Researcher: The target is a biotin-requiring enzyme from Bacteroidia.

Target sequence: MKMMVQNGKINKTVKVIEKEGDIFKVSINNKVYELDVVKAAEGVYSILYKGRSIGMEMIESGEAGNYKVNTLHNYFELKVIPAILSSTNGNAKKLKNLLVKAPMSGKIVKLKVKKGDTVEAGTPLIVLSAMKMENEITSEIAGTVEKIDVSEESLVKEGQSLIHIKSN

Starting minibinder: NPPFFLKPGNLSFLAETEPTDDPNLVDIHAAFRSNPGLAIYRFDRRTRTFTLLSGEPPKDPRELDVFRENERRRFQ

Predicted structure:
Amino acid sequence: MKMMVQNGKINKTVKVIEKEGDIFKVSINNKVYELDVVKAAEGVYSILYKGRSIGMEMIESGEAGNYKVNTLHNYFELKVIPAILSSTNGNAKKLKNLLVKAPMSGKIVKLKVKKGDTVEAGTPLIVLSAMKMENEITSEIAGTVEKIDVSEESLVKEGQSLIHIKSN
Amino acid sequence: NPPFFLKPGNLSFLAETEPTDDPNLVDIHAAFRSNPGLAIYRFDRRTRTFTLLSGEPPKDPRELDVFRENERRRFQ
Repeated sequence: MKMMVQNGKINKTVKVIEKEGDIFKVSINNKVYELDVVKAAEGVYSILYKGRSIGMEMIESGEAGNYKVNTLHNYFELKVIPAILSSTNGNAKKLKNLLVKAPMSGKIVKLKVKKGDTVEAGTPLIVLSAMKMENEITSEIAGTVEKIDVSEESLVKEGQSLIHIKSN
Repeated sequence: NPPFFLKPGNLSFLAETEPTDDPNLVDIHAAFRSNPGLAIYRFDRRTRTFTLLSGEPPKDPRELDVFRENERRRFQ
């Protein structure tokens, strides 16, 4: 089972490799973790990892796939997007639109696509200059560029909408 | 900032373990819906008992029961 998990400016690809009882073997951006996960109470979860236990609240918030996760020291807002492989079942109709957002504040150095362009997963879209580095932002889905909200040299804030992609 | 809780009316706690210099002792920093101030519990792996080192227990004793059962399970 594979999915994309968004946390503000950060995207992670998550794959559940194996589940045995309460033990989840997962890959997060190709790094493997073995987690012991239990539900301690309604909406309360406990994760044991490398001898440390972390308890949290998690609720689904508003739209499906959106979660609020609260821990003792940190709060997260996550969006979970199922990944769909057409080759496994021939059903490619799961995602309608993707909104590409700025992962951090910075300046748009280059737009690599135009409205109406067809893109594939991994296609470069935008180069964003931030923190003395250029960051290439790529498409996570195959689709068509529906709308571009920014131009070259635009200053953008973390989480600001950049490009709308209509899924195939 | 002080801990907050997402769901009203439910038993809830937030916790994070901190190791100590003694491998048989684990400190657990916790907050509970019924008493959201920070509390610190020390769990002794040998006796499997909890000692409140700092703060106050939850006002709803069911939260303490769920918390202790969960943490005891994690640290066998």

Modeller: All the structures and binding effects here come from computation, and none from measurement.

Researcher: The first round is L14G/E71P. How does it fare?

Modeller: It ranks far lower than the start, which remains the working design. The binder's Leu14 rests against target Met56, Glu57, Asn70, Thr71 and Leu72, whereas the variant cannot be placed reliably. Glycine removes that side chain and proline may distort the binder's helix, so either change could be responsible.

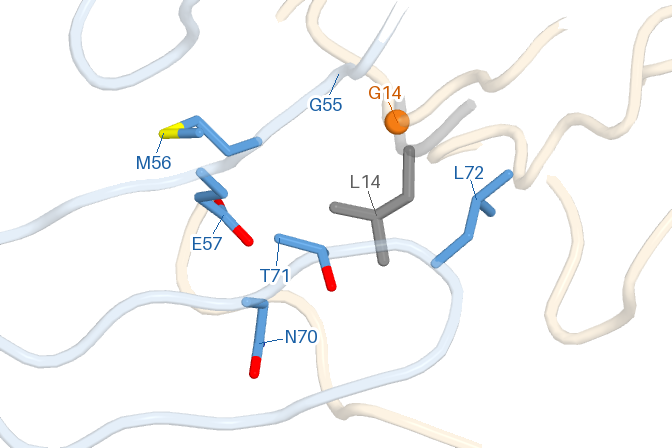
L14G beside target Met56, Thr71 and Leu72, with the old side chain gray, the new residue orange and target residues blue. Dashes in these pictures mark polar contacts in a single prediction; a bond that most other predictions lack is treated as absent in the text.

Researcher: What about L14F alone?

Modeller: Computed binding goes down. Phe14 reaches the same target residues as leucine, but the binder's N-terminal loop rearranges: Phe4 leaves target Asn70 and Tyr75, while Pro3 and Phe5 gain backbone hydrogen bonds. The larger ring may crowd this site.

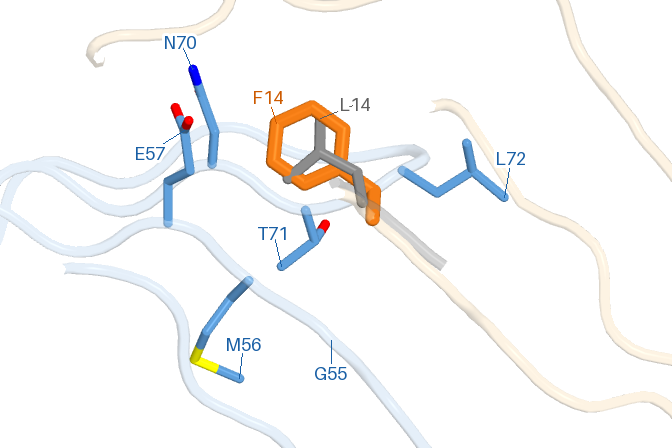
L14F among target Met56, Glu57, Asn70 and Leu72.

Researcher: And L14G/R33L?

Modeller: That scores far below the start, with no dependable binding arrangement. It removes both the Leu14 side chain and the binder's Arg33, which forms a salt bridge with target Glu57. Both glycine variants fare badly, suggesting that position 14 needs a side chain, though neither isolates that change.

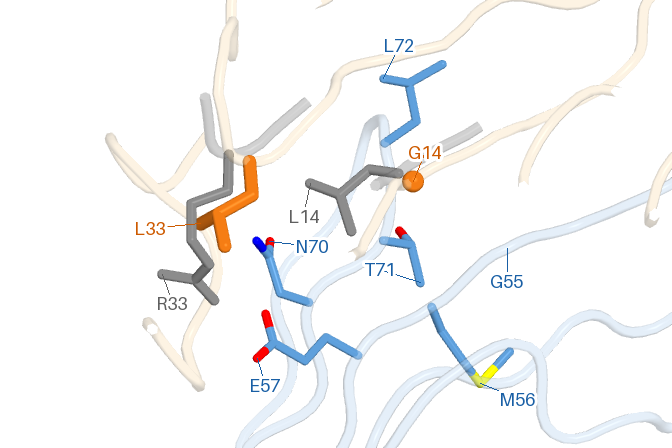
L14G/R33L with target Met56, Glu57 and Leu72.

Researcher: What does F4L/E16H do?

Modeller: It ranks lower. The binder's His16 gains a hydrogen bond to target Arg52 and contact with Leu72 and His73. Its Leu4, however, keeps only the backbone bond to target Asn70, losing the ring's packing against Asn70 and Tyr75. Binder Ser12 and Phe13 also lose contacts, and the losses seem to outweigh the gains.

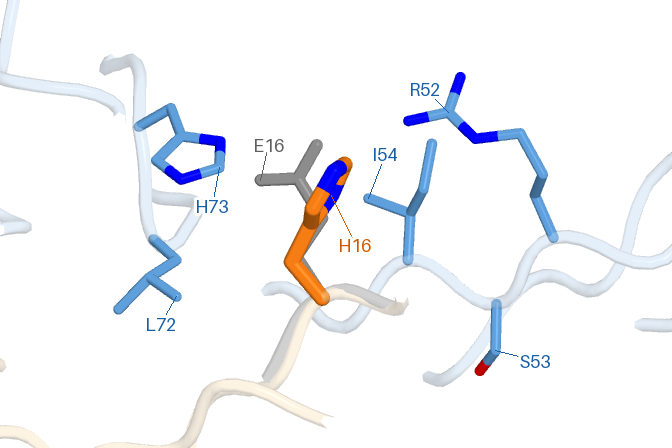
E16H near target Arg52, Leu72 and His73, with the old binder overlaid on the new pose.

Researcher: How does L14V/N70S compare?

Modeller: It ranks higher and becomes the working design. The binder's Val14 keeps target Met56, Thr71 and Leu72 but releases Glu57 and Asn70, which gain backbone hydrogen bonds from binder Phe5 and Pro3. Valine suits a strand and may fit this patch more neatly. Binder Ser70 loses asparagine's hydrogen bond to target Ser46 and most of its contact with Ala40. The two effects cannot be separated.

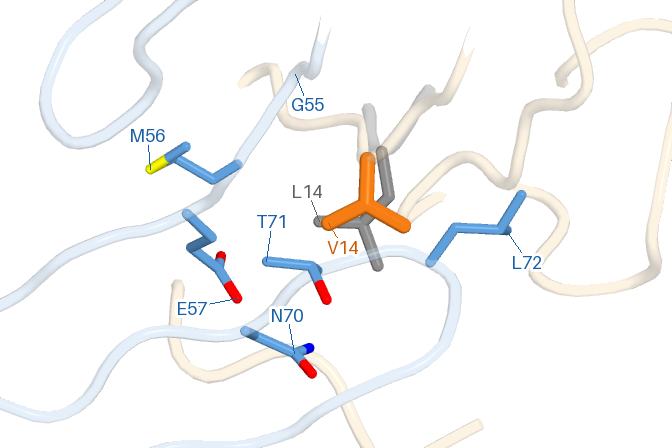
L14V beside target Met56, Thr71 and Leu72.

Researcher: What happens with F5L on that design?

Modeller: Computed binding goes up, and the change is kept. The binder's Leu5 retains the backbone hydrogen bond to target Glu57 and still lies against Glu57, Ile59, Lys68, Val69 and Asn70, giving up Tyr75. Farther away, binder Glu71 gains a hydrogen bond to target Ser46. A smaller hydrophobic side chain may let the binder settle better against these strands.

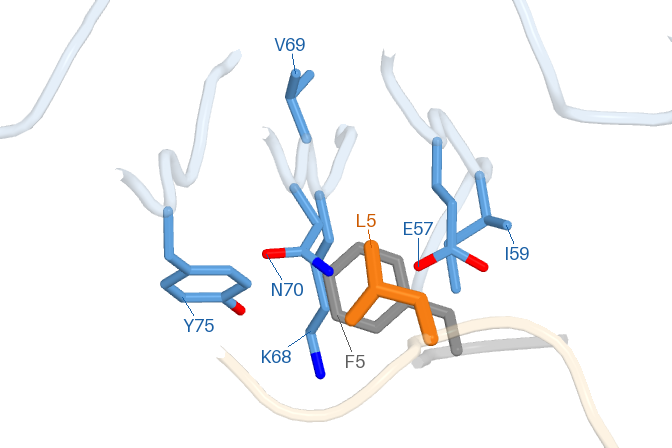
F5L with target Glu57, Ile59, Lys68 and Tyr75.

Researcher: Where does E16S/H29F land?

Modeller: Below the working design. The binder's Ser16 sits closer to target Leu72 and His73 than glutamate does and hydrogen bonds to His73. Binder position 29 only grazes Leu72 with either side chain. Since contacts are gained, they don't explain the drop.

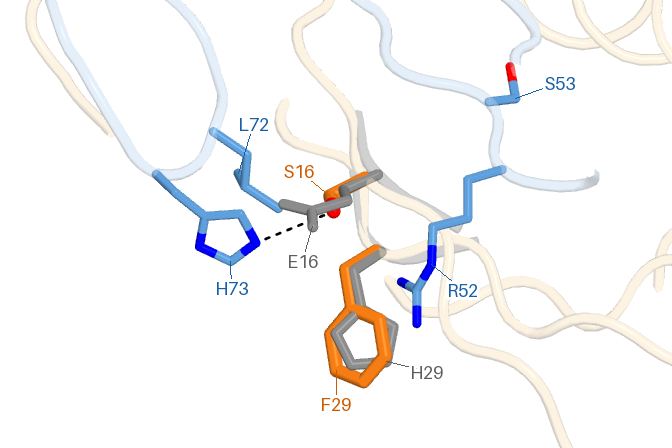
E16S/H29F near target Leu72 and His73.

Researcher: And L6S/S70H?

Modeller: Computed binding goes down sharply. The binder's Ser6 hydrogen bonds to target Glu57 but loses leucine's packing against Gly43 and Glu57. Binder His70 meets target Ala40 and Ser46, while its neighbour Glu71 loses hydrogen bonds to target Ser46 and Ser53. Lost nonpolar contact in the loop, crowding at the helix, or both could account for it.

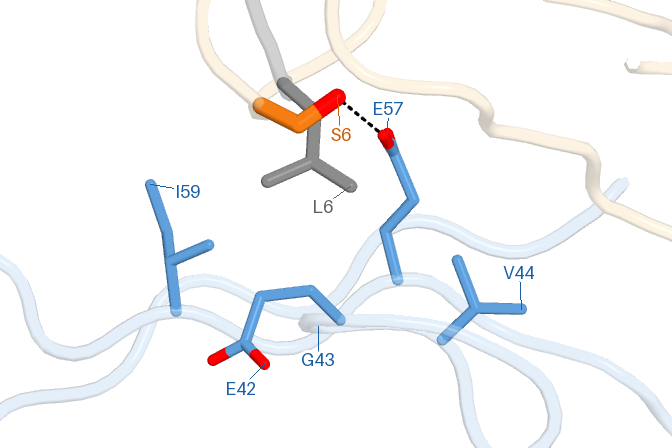
L6S beside target Gly43, Glu57 and Ile59.

Researcher: What comes of F4I/L5V?

Modeller: The pair ranks lower. The binder's Val5 only brushes target Glu57 and Asn70, losing leucine's broad contact and its backbone hydrogen bond. Binder Ile4 trades contact with target Glu57 for a backbone bond to Asn70. Valine is probably too short for the surface Leu5 covers, although the change at position 4 may contribute.

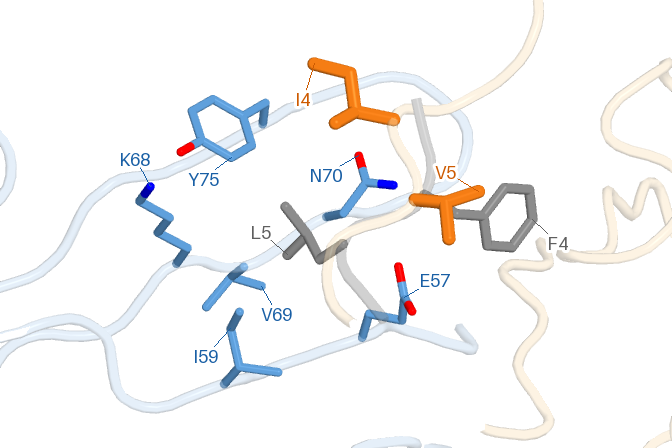
F4I/L5V with target Glu57, Ile59, Lys68 and Asn70.

Researcher: How about E71M/F75L?

Modeller: It scores far below the working design, and the prediction gives no trustworthy placement. Methionine cannot reproduce the hydrogen bonds from binder Glu71 to target Ser46 and Ser53, and leucine replaces the binder's Phe75 ring, which lies against Ser53. Together they may loosen the helix's hold on these serines.

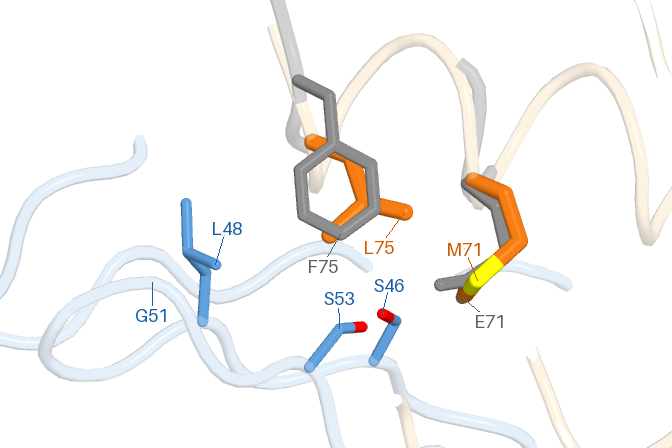
E71M/F75L near target Ser46 and Ser53, with the variant overlaid on the earlier design's pose.

Researcher: What is the result for F4Y/E71D?

Modeller: It ranks about level, so the working design stays. The binder's Asp71 keeps the hydrogen bonds to target Ser46 and Ser53, suggesting that a shorter acid can serve. Binder Tyr4 reaches target Asn70 and Tyr75 and makes a backbone bond to Glu57, but binder Leu6, Val14 and Val66 each lose some packing. Gains and losses may cancel.

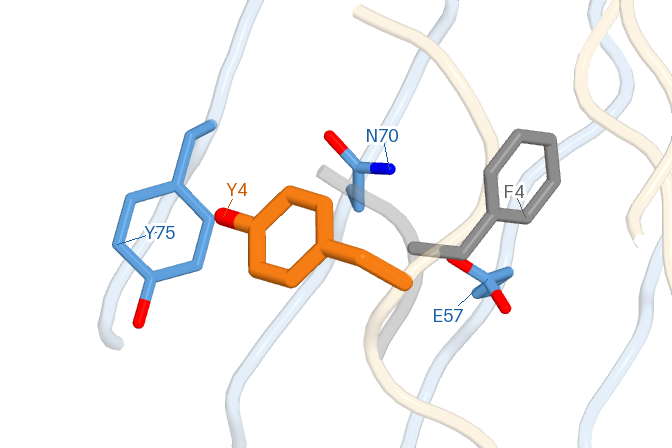
F4Y beside target Glu57, Asn70 and Tyr75.

Researcher: And the round with L6V/A15Y?

Modeller: It scores above the working design, and both changes carry forward. The binder's Ala15 offers only a backbone hydrogen bond to target Gly55. Tyr15 keeps that, lies along target Ser53, Ile54 and Gly55, and hydrogen bonds to Ser46 and Ser53, while binder Glu71 lets go of Ser46. Small target residues plausibly leave room for a ring with a polar tip. Binder Val6 retains leucine's contacts, so tyrosine is the likelier contributor, though it isn't tested alone.

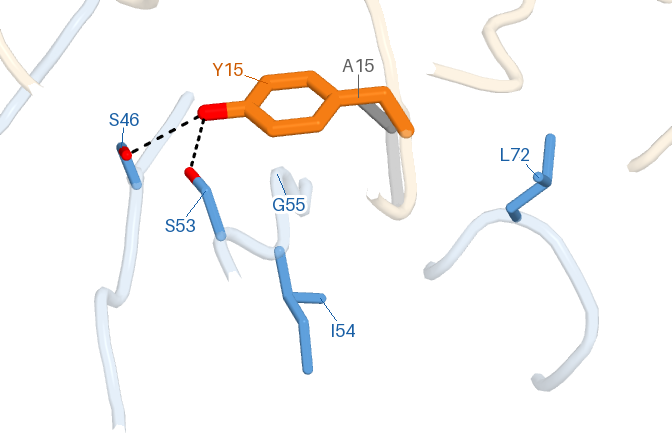
A15Y with target Ser46, Ser53, Ile54 and Gly55.

Researcher: What does V14H/A30K give?

Modeller: A large fall in computed binding. The binder's His14 hydrogen bonds to target Glu57 and the backbone of Asn70, but abandons valine's contacts with Met56, Thr71 and Leu72. Binder position 30 hardly reaches the target before or after. Polar bonds seem a poor substitute for filling that largely nonpolar patch, though lysine may carry its own cost.

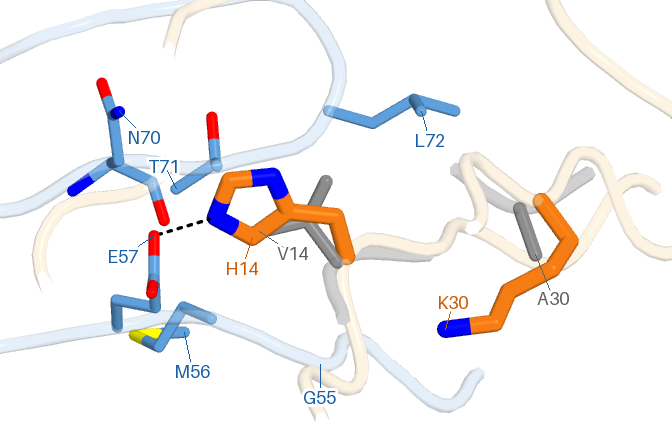
V14H/A30K near target Met56, Glu57, Asn70 and Leu72.

Researcher: How does L11P/S70N fare?

Modeller: It ranks higher and is adopted. The binder regains its original Asn70, which rests against target Ala40, and binder Arg73 picks up target Val38, though a few other contacts go. Binder Pro11, like leucine, only skims the target, but might stiffen its loop. Both directions of the swap at binder position 70 appear in improved pairs, so its own effect is unclear.

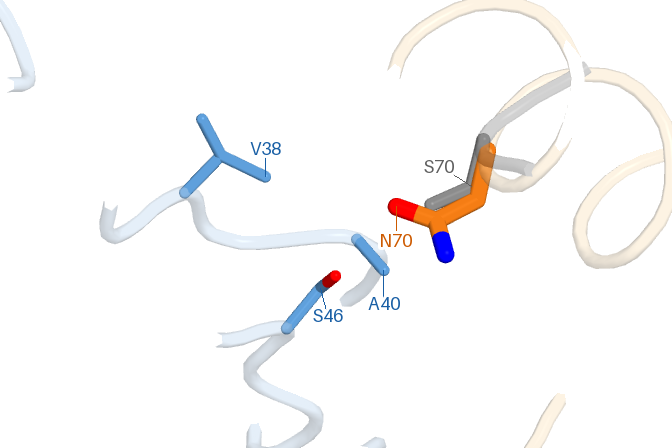
S70N beside target Val38, Ala40 and Ser46.

Researcher: What about S12L/Y15T?

Modeller: That ranks far lower. The binder's Thr15 still bonds to the backbone of target Gly55 but loses tyrosine's packing and its hydrogen bonds to Ser46 and Ser53. Binder Leu12 exchanges serine's hydrogen bond to target Glu57 for contact with Val44 and Glu57. This fits an important role for Tyr15, but losing Ser12 may matter too.

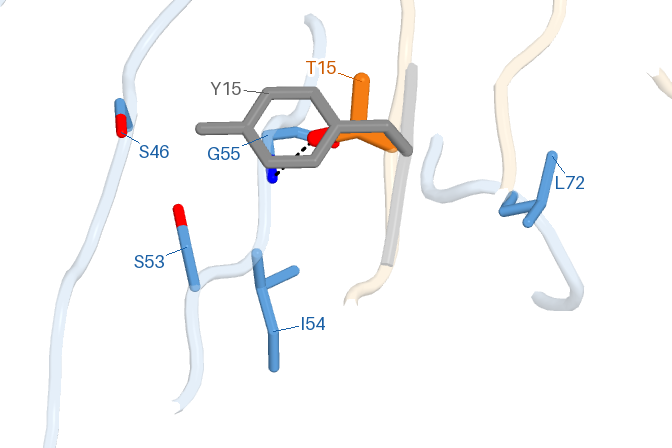
Y15T with target Ser46, Ser53 and Gly55.

Researcher: And V6L/A39S?

Modeller: Computed binding is essentially unchanged, and the pair is not kept. The binder's Leu6 adds target Ile59 to valine's contacts, while binder position 39 makes no lasting contact either way. Position 6 appears to accept either hydrophobic residue.

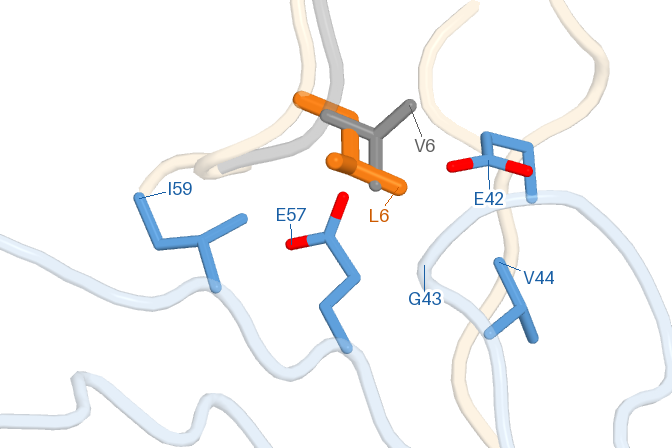
V6L beside target Gly43, Glu57 and Ile59.

Researcher: Which design is best overall?

Modeller: The working design after L11P/S70N, which ranks far above the start. It carries F5L/L6V/L11P/L14V/A15Y, with binder position 70 back to asparagine.

Final sequence: NPPFLVKPGNPSFVYETEPTDDPNLVDIHAAFRSNPGLAIYRFDRRTRTFTLLSGEPPKDPRELDVFRENERRRFQ

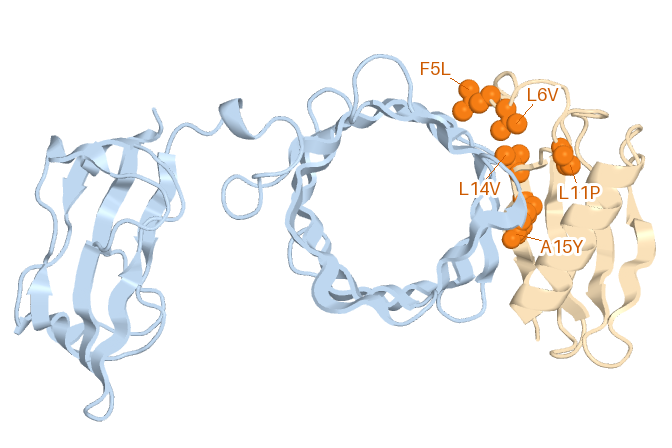
The whole final complex, with the target pale blue, the binder pale orange and side chains that differ from the start as orange spheres.

Researcher: What does this target want from a binder?

Modeller: The predictions favor a binder strand that pairs, through the backbone at positions 15 and 17, with target Gly55 and Ser53. On that strand they favor a compact hydrophobic residue such as valine at 14, against target Met56, Thr71 and Leu72, and tyrosine at 15, reaching target Ser46 and Ser53.

In the binder's loop, they favor leucine at 5, valine or leucine at 6, and keeping Ser12, all gathered around target Glu57. The binder's helix supplies Arg73 and Arg74 for salt bridges to target Asp22 and Asp36, though no round changes them. It also keeps an acid at 71, and Phe75 against target Ser53.

They disfavor glycine, phenylalanine or histidine at binder position 14, valine at 5, serine at 6, and the pairs S12L/Y15T and E71M/F75L. Most of that evidence comes from paired changes, with only L14F and F5L isolated. Added hydrogen bonds do not reliably raise predicted binding, especially where hydrophobic packing is given up in exchange.